An isoleucine on a helix sat in the middle of this site, with loops from both antibody chains gathered around it. It belonged to our target, the ribosomal processing cysteine protease Prp from Lactobacillaceae.

Here was the target sequence: MINACLFRKDSRLSGFELSGHADSGEYGQDIVCAAVSVLSINTINSLEKLAGVVLEKELDDLNGGFMKVSVDDSDLDDPKVQLLLESLELGLRDIEISYHEYIHVK

And here was the starting antibody Fv: VH: QVQLQESGPGLVKPSQTLSLTCSFSGFSLNSMVYAEGWIRQPSGKGLEWLAHILSRVLPNYNPSLKSRLTISKDTSKNQVSLKITSVTAADTAVYFCARIPLLKLAIDSWGQGTLVTVSS VL: DIQMTQSTSSLSASVGDRVTITCRASQSILGNLNWYQQKPGKAVKLLIYWADKLESGVPSRFSGSGSGTDYTLTISSLQQEDFATYFCQQLNFFTSTFGQGTKLEIK

Structure prediction before any mutation:
Amino acid sequence: MINACLFRKDSRLSGFELSGHADSGEYGQDIVCAAVSVLSINTINSLEKLAGVVLEKELDDLNGGFMKVSVDDSDLDDPKVQLLLESLELGLRDIEISYHEYIHVK
Amino acid sequence: QVQLQESGPGLVKPSQTLSLTCSFSGFSLNSMVYAEGWIRQPSGKGLEWLAHILSRVLPNYNPSLKSRLTISKDTSKNQVSLKITSVTAADTAVYFCARIPLLKLAIDSWGQGTLVTVSS
Amino acid sequence: DIQMTQSTSSLSASVGDRVTITCRASQSILGNLNWYQQKPGKAVKLLIYWADKLESGVPSRFSGSGSGTDYTLTISSLQQEDFATYFCQQLNFFTSTFGQGTKLEIK
């Protein structure tokens, strides 16, 4: 089960966290893992390269199943930042609709 | 603290299949945040990317070698494997496994490498 | 296929020198460019990722720059331990290519 959490400050999206195990060997789980990874990493790259923001990124090297990304408060009102984070939420919730047993979006 | 250890046959005869395994310690494999790969280096030559894998359904191969390569990932064993079919002397090299955090899209940890010699 | 070219195969320099190593992509790679250091008997070490981001634990004398097709690794004041072979690499979700390497030798 993959857990995706969207963070908010004053109704603005401020970041996200991915956690859980996605490598059960079951075909649906492997597809969801690949889709979530590419979508999430593309969003991080787009925030840095297209919106020009600096992100706080955390990765748990010991457990390997954790990634947390935060946008600095000074960048939250940027329309490009909100658009990219909203695009991520849209994509993750679409995956959840079809693959509810493999991903939960909060 | 992350350690990658290649294991291979050392010596392989021409036309046989070369099988390599990489064992990871100090972290658990997770296809959501990491990819893994294989690189080789013939003696006195440069680095050649062979393959990397995001998940079992998304392996990627060097196009010039694709027909002979199979990469696989077993997260329950914390291992990644590579097979190269129909080997020749041109496949003699040091073989490295690699960890690729998707946040960087770079190899942040390499194995020490294992020499494989293809000889009659 | 994206090809990565390091036009200089070897470079001689002295301790304290400023050294620049170049890498050219056959087409634009959007900054997904990494630099590695290789020494005999040691594990290959990541220096720079995303063209200009310094890997944790790498000395600040190393820096990267570039965009599109042209990328550089700079060592601002060469140290004895910096004599090694340096490789550039493009890496994305689907493919990777290394440059041929540049050997940095003591003068």

Every structure and every effect on binding here was a computer's judgment of a predicted interface, and none was measured. HC and LC mark the binder's heavy and light chains, each numbered sequentially.

At the outset, HC Leu102, HC Leu103 and LC Phe93 surrounded that isoleucine, target Ile41. HC Met32 lay against target Ile2, Leu18 and Ser19, and HC Arg56 formed a salt bridge with target Asp30.

The first candidate combined HC glycine 26 to tyrosine, HC leucine 58 to serine and LC phenylalanine 93 to tryptophan. Predicted affinity stayed about the same. The tryptophan covered target Val38 and Ile41 as phenylalanine had, while the tyrosine and serine hardly engaged. New backbone hydrogen bonds reached target Asp61 and Gly65, but the salt bridge disappeared. The starting design remained the current lead.

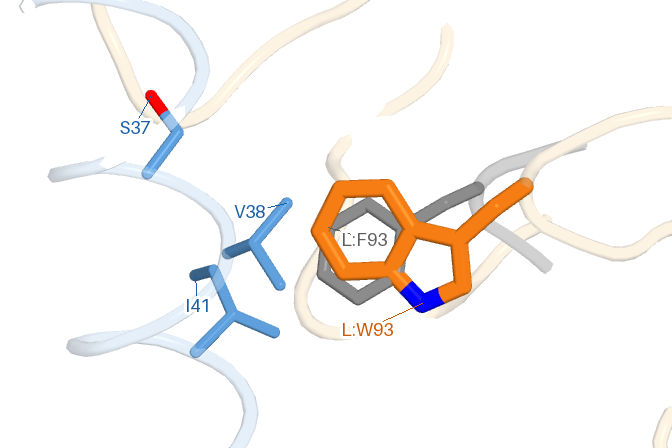
LC phenylalanine 93 to tryptophan, with the old side chain gray, the new one orange, and target Ser37, Val38 and Ile41 blue. Dashes in these pictures mark polar contacts in a single prediction; the text counts only contacts that most of the models share.

Next came HC leucine 102 to asparagine, and predicted affinity fell. Asparagine still touched target Ile41, but neighboring HC Leu103 no longer did. A polar amide was probably a poor partner for this hydrophobic surface.

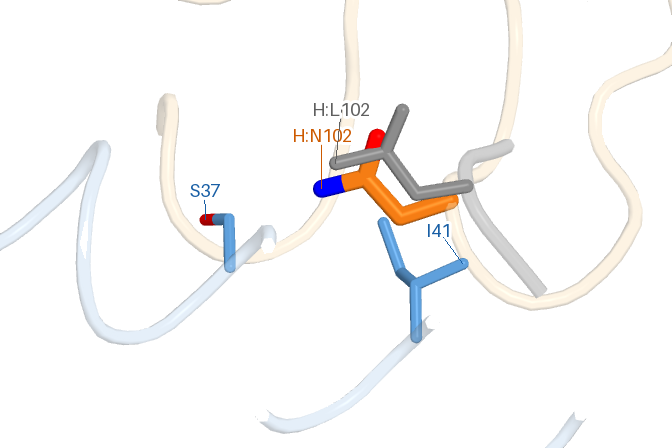
HC leucine 102 to asparagine, beside target Ser37 and Ile41.

What about HC leucine 102 to isoleucine? This too was expected to reduce affinity. The side chain left target Ile41 for Ser37 and Met67, and HC Leu103 again lost Ile41. Isoleucine branches closer to the backbone, so shape seemed to matter alongside hydrophobicity.

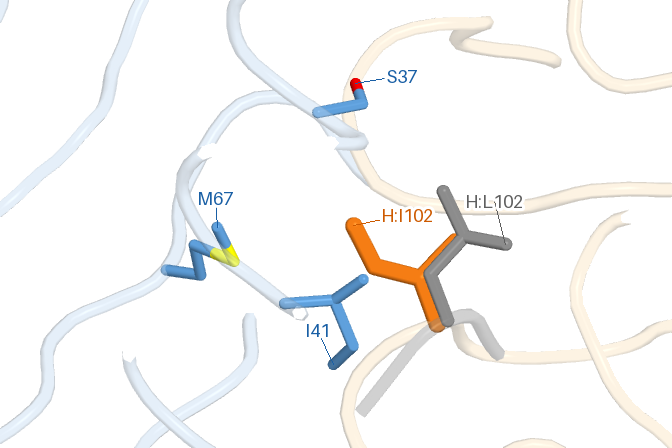
HC leucine 102 to isoleucine, with target Ser37, Ile41 and Met67.

HC valine 33 to isoleucine, serine 55 to alanine and proline 101 to serine arrived together, and predicted affinity held level. The larger HC Ile33 kept target Leu59 and added Ile41 and Met67, HC Ala55 met target Ala34, and HC position 101 stayed out of contact. Losses at target Ser19, Asp23 and Glu48 may have offset the extra packing.

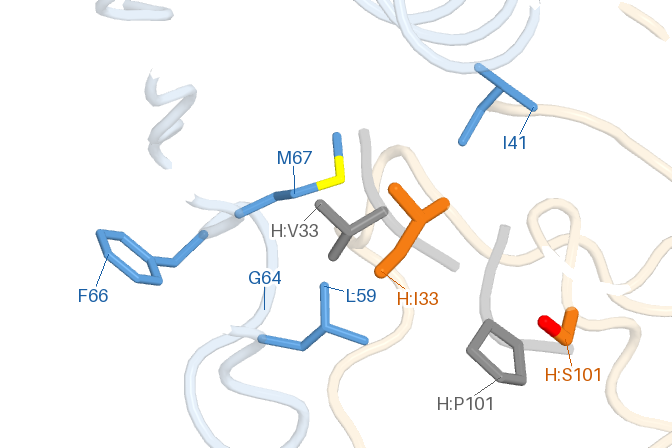
HC valine 33 to isoleucine and proline 101 to serine, with target Ile41, Leu59 and Met67.

With HC leucine 102 to methionine, predicted affinity was essentially unchanged. Flexible, nonpolar methionine stayed on target Ile41, and so did HC Leu103. Preserving that arrangement plausibly separated it from asparagine and isoleucine.

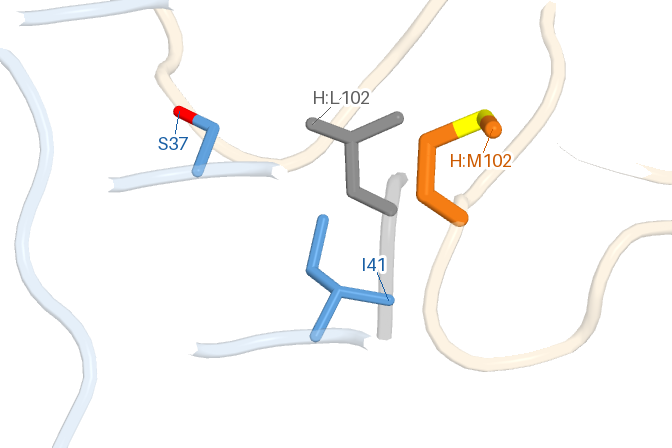
HC leucine 102 to methionine, near target Ser37 and Ile41.

On its own, HC serine 55 to alanine made little difference to predicted affinity. Both small side chains only grazed the target. HC Phe27 and Ser28 picked up target Asp61, while the salt bridge to Asp30 was lost.

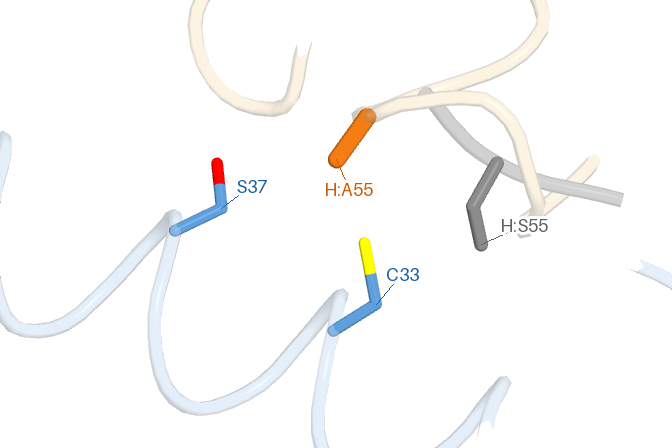
HC serine 55 to alanine by target Cys33 and Ser37, with the old binder overlaid on the new pose.

HC asparagine 30 to aspartate left predicted affinity about where it was. The residue traded contact with target Gly64 for hydrogen bonds to His21 and the Ala22 backbone. The cost of stripping water from a carboxylate may have cancelled their benefit.

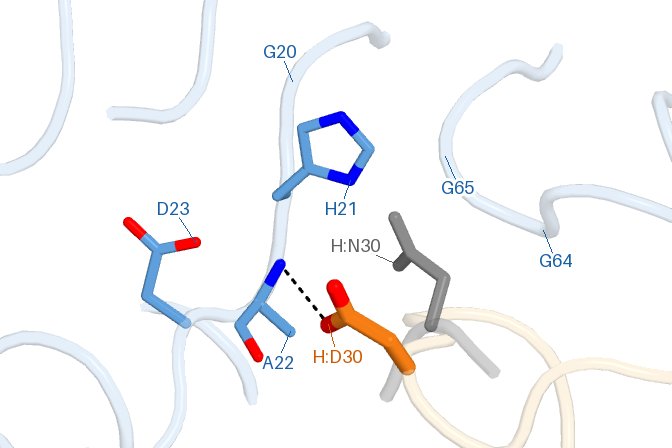
HC asparagine 30 to aspartate, among target His21, Ala22 and Gly64.

Nearby, HC serine 28 to aspartate also had no clear effect on predicted affinity. Either residue merely skimmed the target loop around Leu62, and the new charge found no partner.

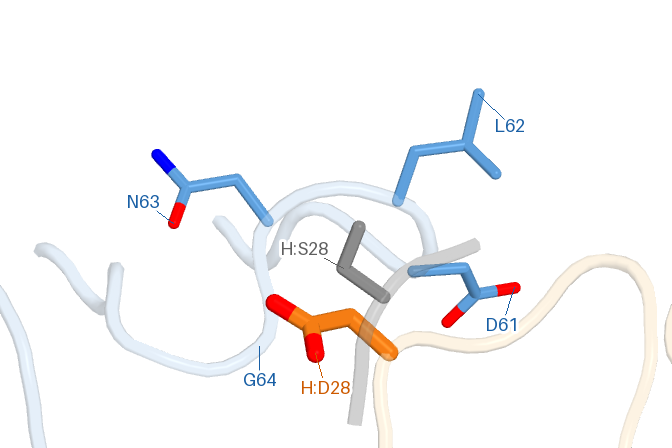
HC serine 28 to aspartate, alongside target Asp61, Leu62, Asn63 and Gly64.

Another candidate joined HC valine 33 to leucine, HC serine 55 to phenylalanine and LC leucine 30 to phenylalanine. Predicted affinity scarcely moved. HC Phe55 settled against target Ala34 and Ser37, and HC Leu33 switched from target Leu59 to Met67. Meanwhile, LC position 30 lost its backbone hydrogen bond to target Lys49, and HC Val57 left target Tyr27 and Ile31.

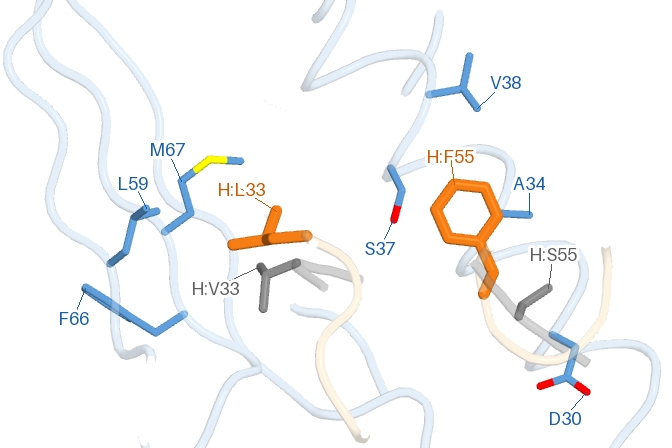
HC valine 33 to leucine and serine 55 to phenylalanine, with target Ala34, Ser37, Leu59 and Met67.

Then came HC leucine 29 to lysine, HC serine 55 to lysine and LC leucine 30 to glutamine, with predicted affinity again similar. HC Lys55 lay along target Cys33 and Ala34 without pairing with Asp30, which also lost its bridge to HC Arg56. The other new residues made little or no contact. No mutation so far had been carried forward.

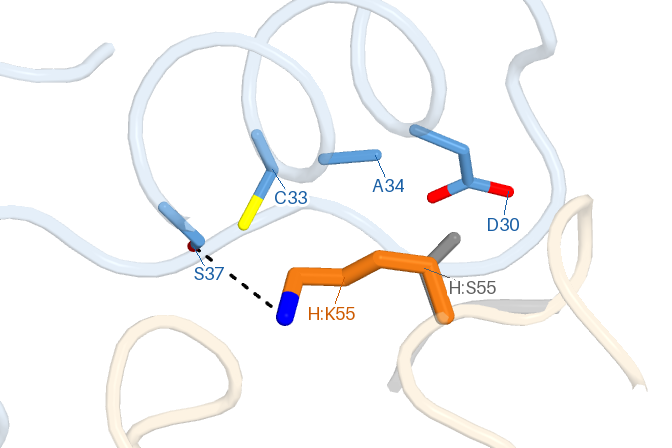
HC serine 55 to lysine, near target Asp30, Cys33 and Ala34.

With HC methionine 32 to phenylalanine, predicted affinity rose. The residue kept target Ile2, Leu18 and Ser19 and its backbone hydrogen bond to Ser37, while also reaching Ala22 and Gly65. A broad, rigid ring probably filled this pocket more completely than a slender chain. This candidate became the current lead.

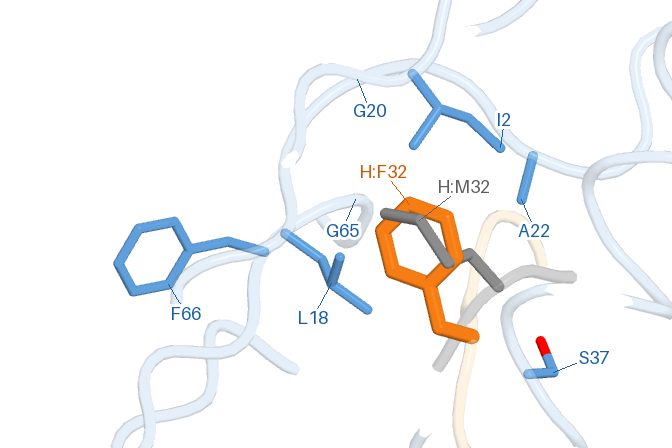
HC methionine 32 to phenylalanine, among target Ile2, Leu18, Ala22 and Gly65.

On that background came HC phenylalanine 32 to aspartate, valine 33 to alanine and serine 55 to threonine. Predicted affinity fell steeply. HC Asp32 kept the backbone bond but none of the pocket packing, and HC Ala33 largely withdrew from target Ile41, Leu59 and Met67, though HC Thr55 met target Ala34. Lost hydrophobic burial was the likely cause, but the mutations were not tested separately.

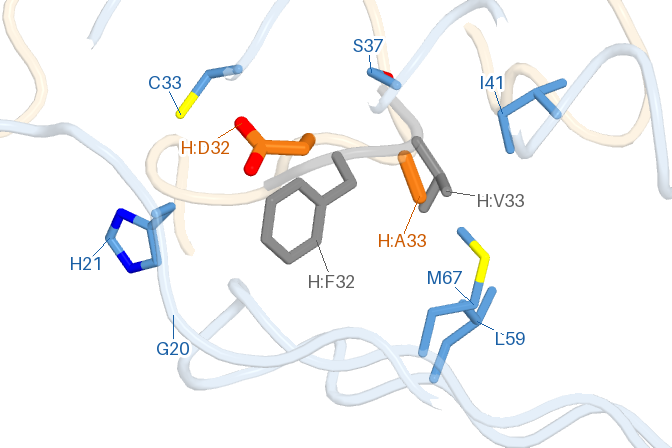
HC phenylalanine 32 to aspartate and valine 33 to alanine, with target Ser37, Ile41, Leu59 and Met67.

Taken alone, HC serine 55 to phenylalanine was expected to reduce affinity. Where serine had made only glancing contact, the ring rested on target Cys33. HC Tyr34 lost packing with target Asp61, and HC Val57 with target Ile31, suggesting that the bulk unsettled its surroundings in this pose.

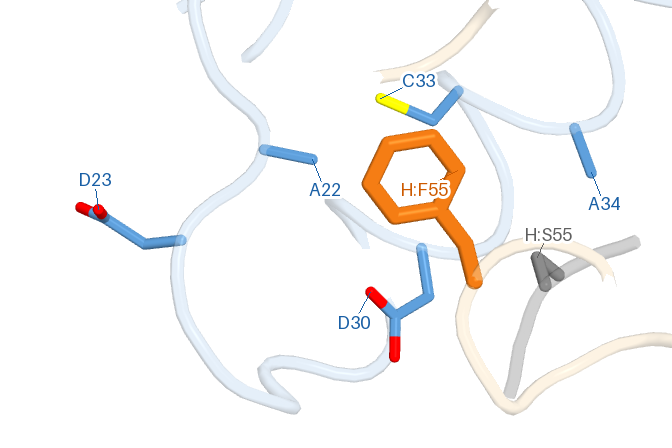
HC serine 55 to phenylalanine, beside target Asp30, Cys33 and Ala34.

For HC leucine 58 to arginine, predicted affinity was lower than the current lead's. Both residues just brushed target Ala34, and the contacts offered no explanation.

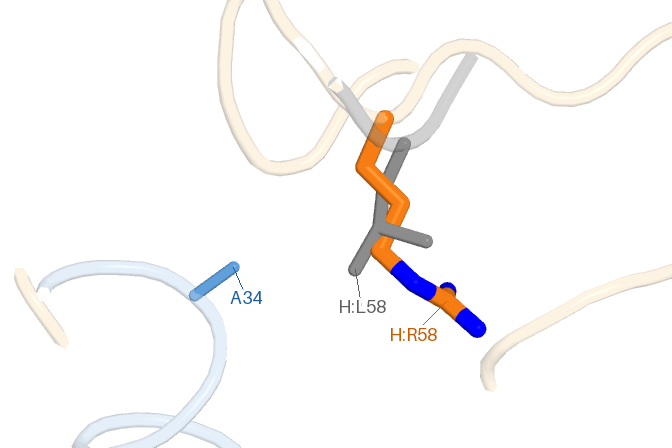
HC leucine 58 to arginine, near target Ala34.

HC serine 55 to phenylalanine returned alongside HC leucine 105 to arginine and LC lysine 53 to asparagine. Together they were expected to enhance affinity. The ring now lay across target Ala34, Ser37 and Val38, and long, polar HC Arg105 hydrogen-bonded to target Asn45, where leucine had made no lasting contact. LC position 53 stayed off the target, and HC Tyr34 let go of target Asp61. Since the ring alone had lowered predicted affinity, its companions apparently mattered, though neither could be singled out. All three entered the current lead.

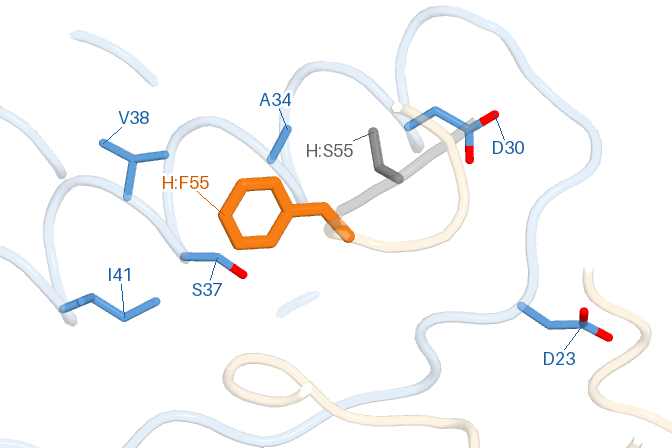
HC serine 55 to phenylalanine, with target Ala34, Ser37 and Val38.

After HC proline 101 to aspartate, predicted affinity was higher, and the mutation was kept. Neither residue steadily touched the target, so the effect was presumably indirect. Elsewhere, HC Phe32 gained target Phe66, HC Leu103 gained target Lys57, and HC Thr75 hydrogen-bonded to the target Asp23 backbone, while some packing at target Asn45 and Asn63 went. The loop may have resettled, but removing proline was not clearly enough: serine here had been part of a neutral combination on the starting design.

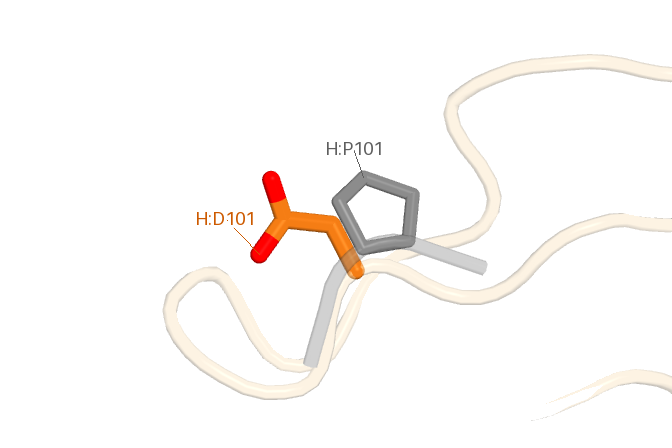
HC proline 101 to aspartate, with no target residue close enough to draw.

That candidate was the best overall, with predicted affinity far higher than at the start and a confidently modelled interface. It carried HC Phe32, Phe55, Asp101 and Arg105, plus LC Asn53.

Its sequence was: VH: QVQLQESGPGLVKPSQTLSLTCSFSGFSLNSFVYAEGWIRQPSGKGLEWLAHILFRVLPNYNPSLKSRLTISKDTSKNQVSLKITSVTAADTAVYFCARIDLLKRAIDSWGQGTLVTVSS VL: DIQMTQSTSSLSASVGDRVTITCRASQSILGNLNWYQQKPGKAVKLLIYWADNLESGVPSRFSGSGSGTDYTLTISSLQQEDFATYFCQQLNFFTSTFGQGTKLEIK

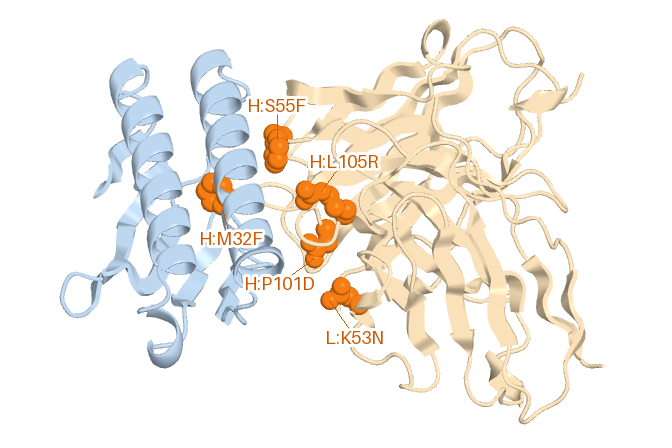
The whole final complex, with the target pale blue, the binder pale orange and the side chains that differ from the start as orange spheres.

So what did this target want? The predictions favored an aromatic ring at HC 32, in the pocket by target Ile2 and Leu18. They favored nonpolar cover over target Ile41 from HC Val33, HC Leu103, LC Phe93 and leucine or methionine at HC 102. Around that core, HC Ser28, Asn30 and Ser31 supplied hydrogen bonds to the target's loops, and aspartate was preferred to proline at HC 101. Phenylalanine at HC 55 was favored only in company with HC Arg105, which reached target Asn45, and LC Asn53.

The predictions argued against asparagine or isoleucine at HC 102, arginine at HC 58 and, most strongly, the combination that put a charge at HC 32 while shrinking its hydrophobic neighbor.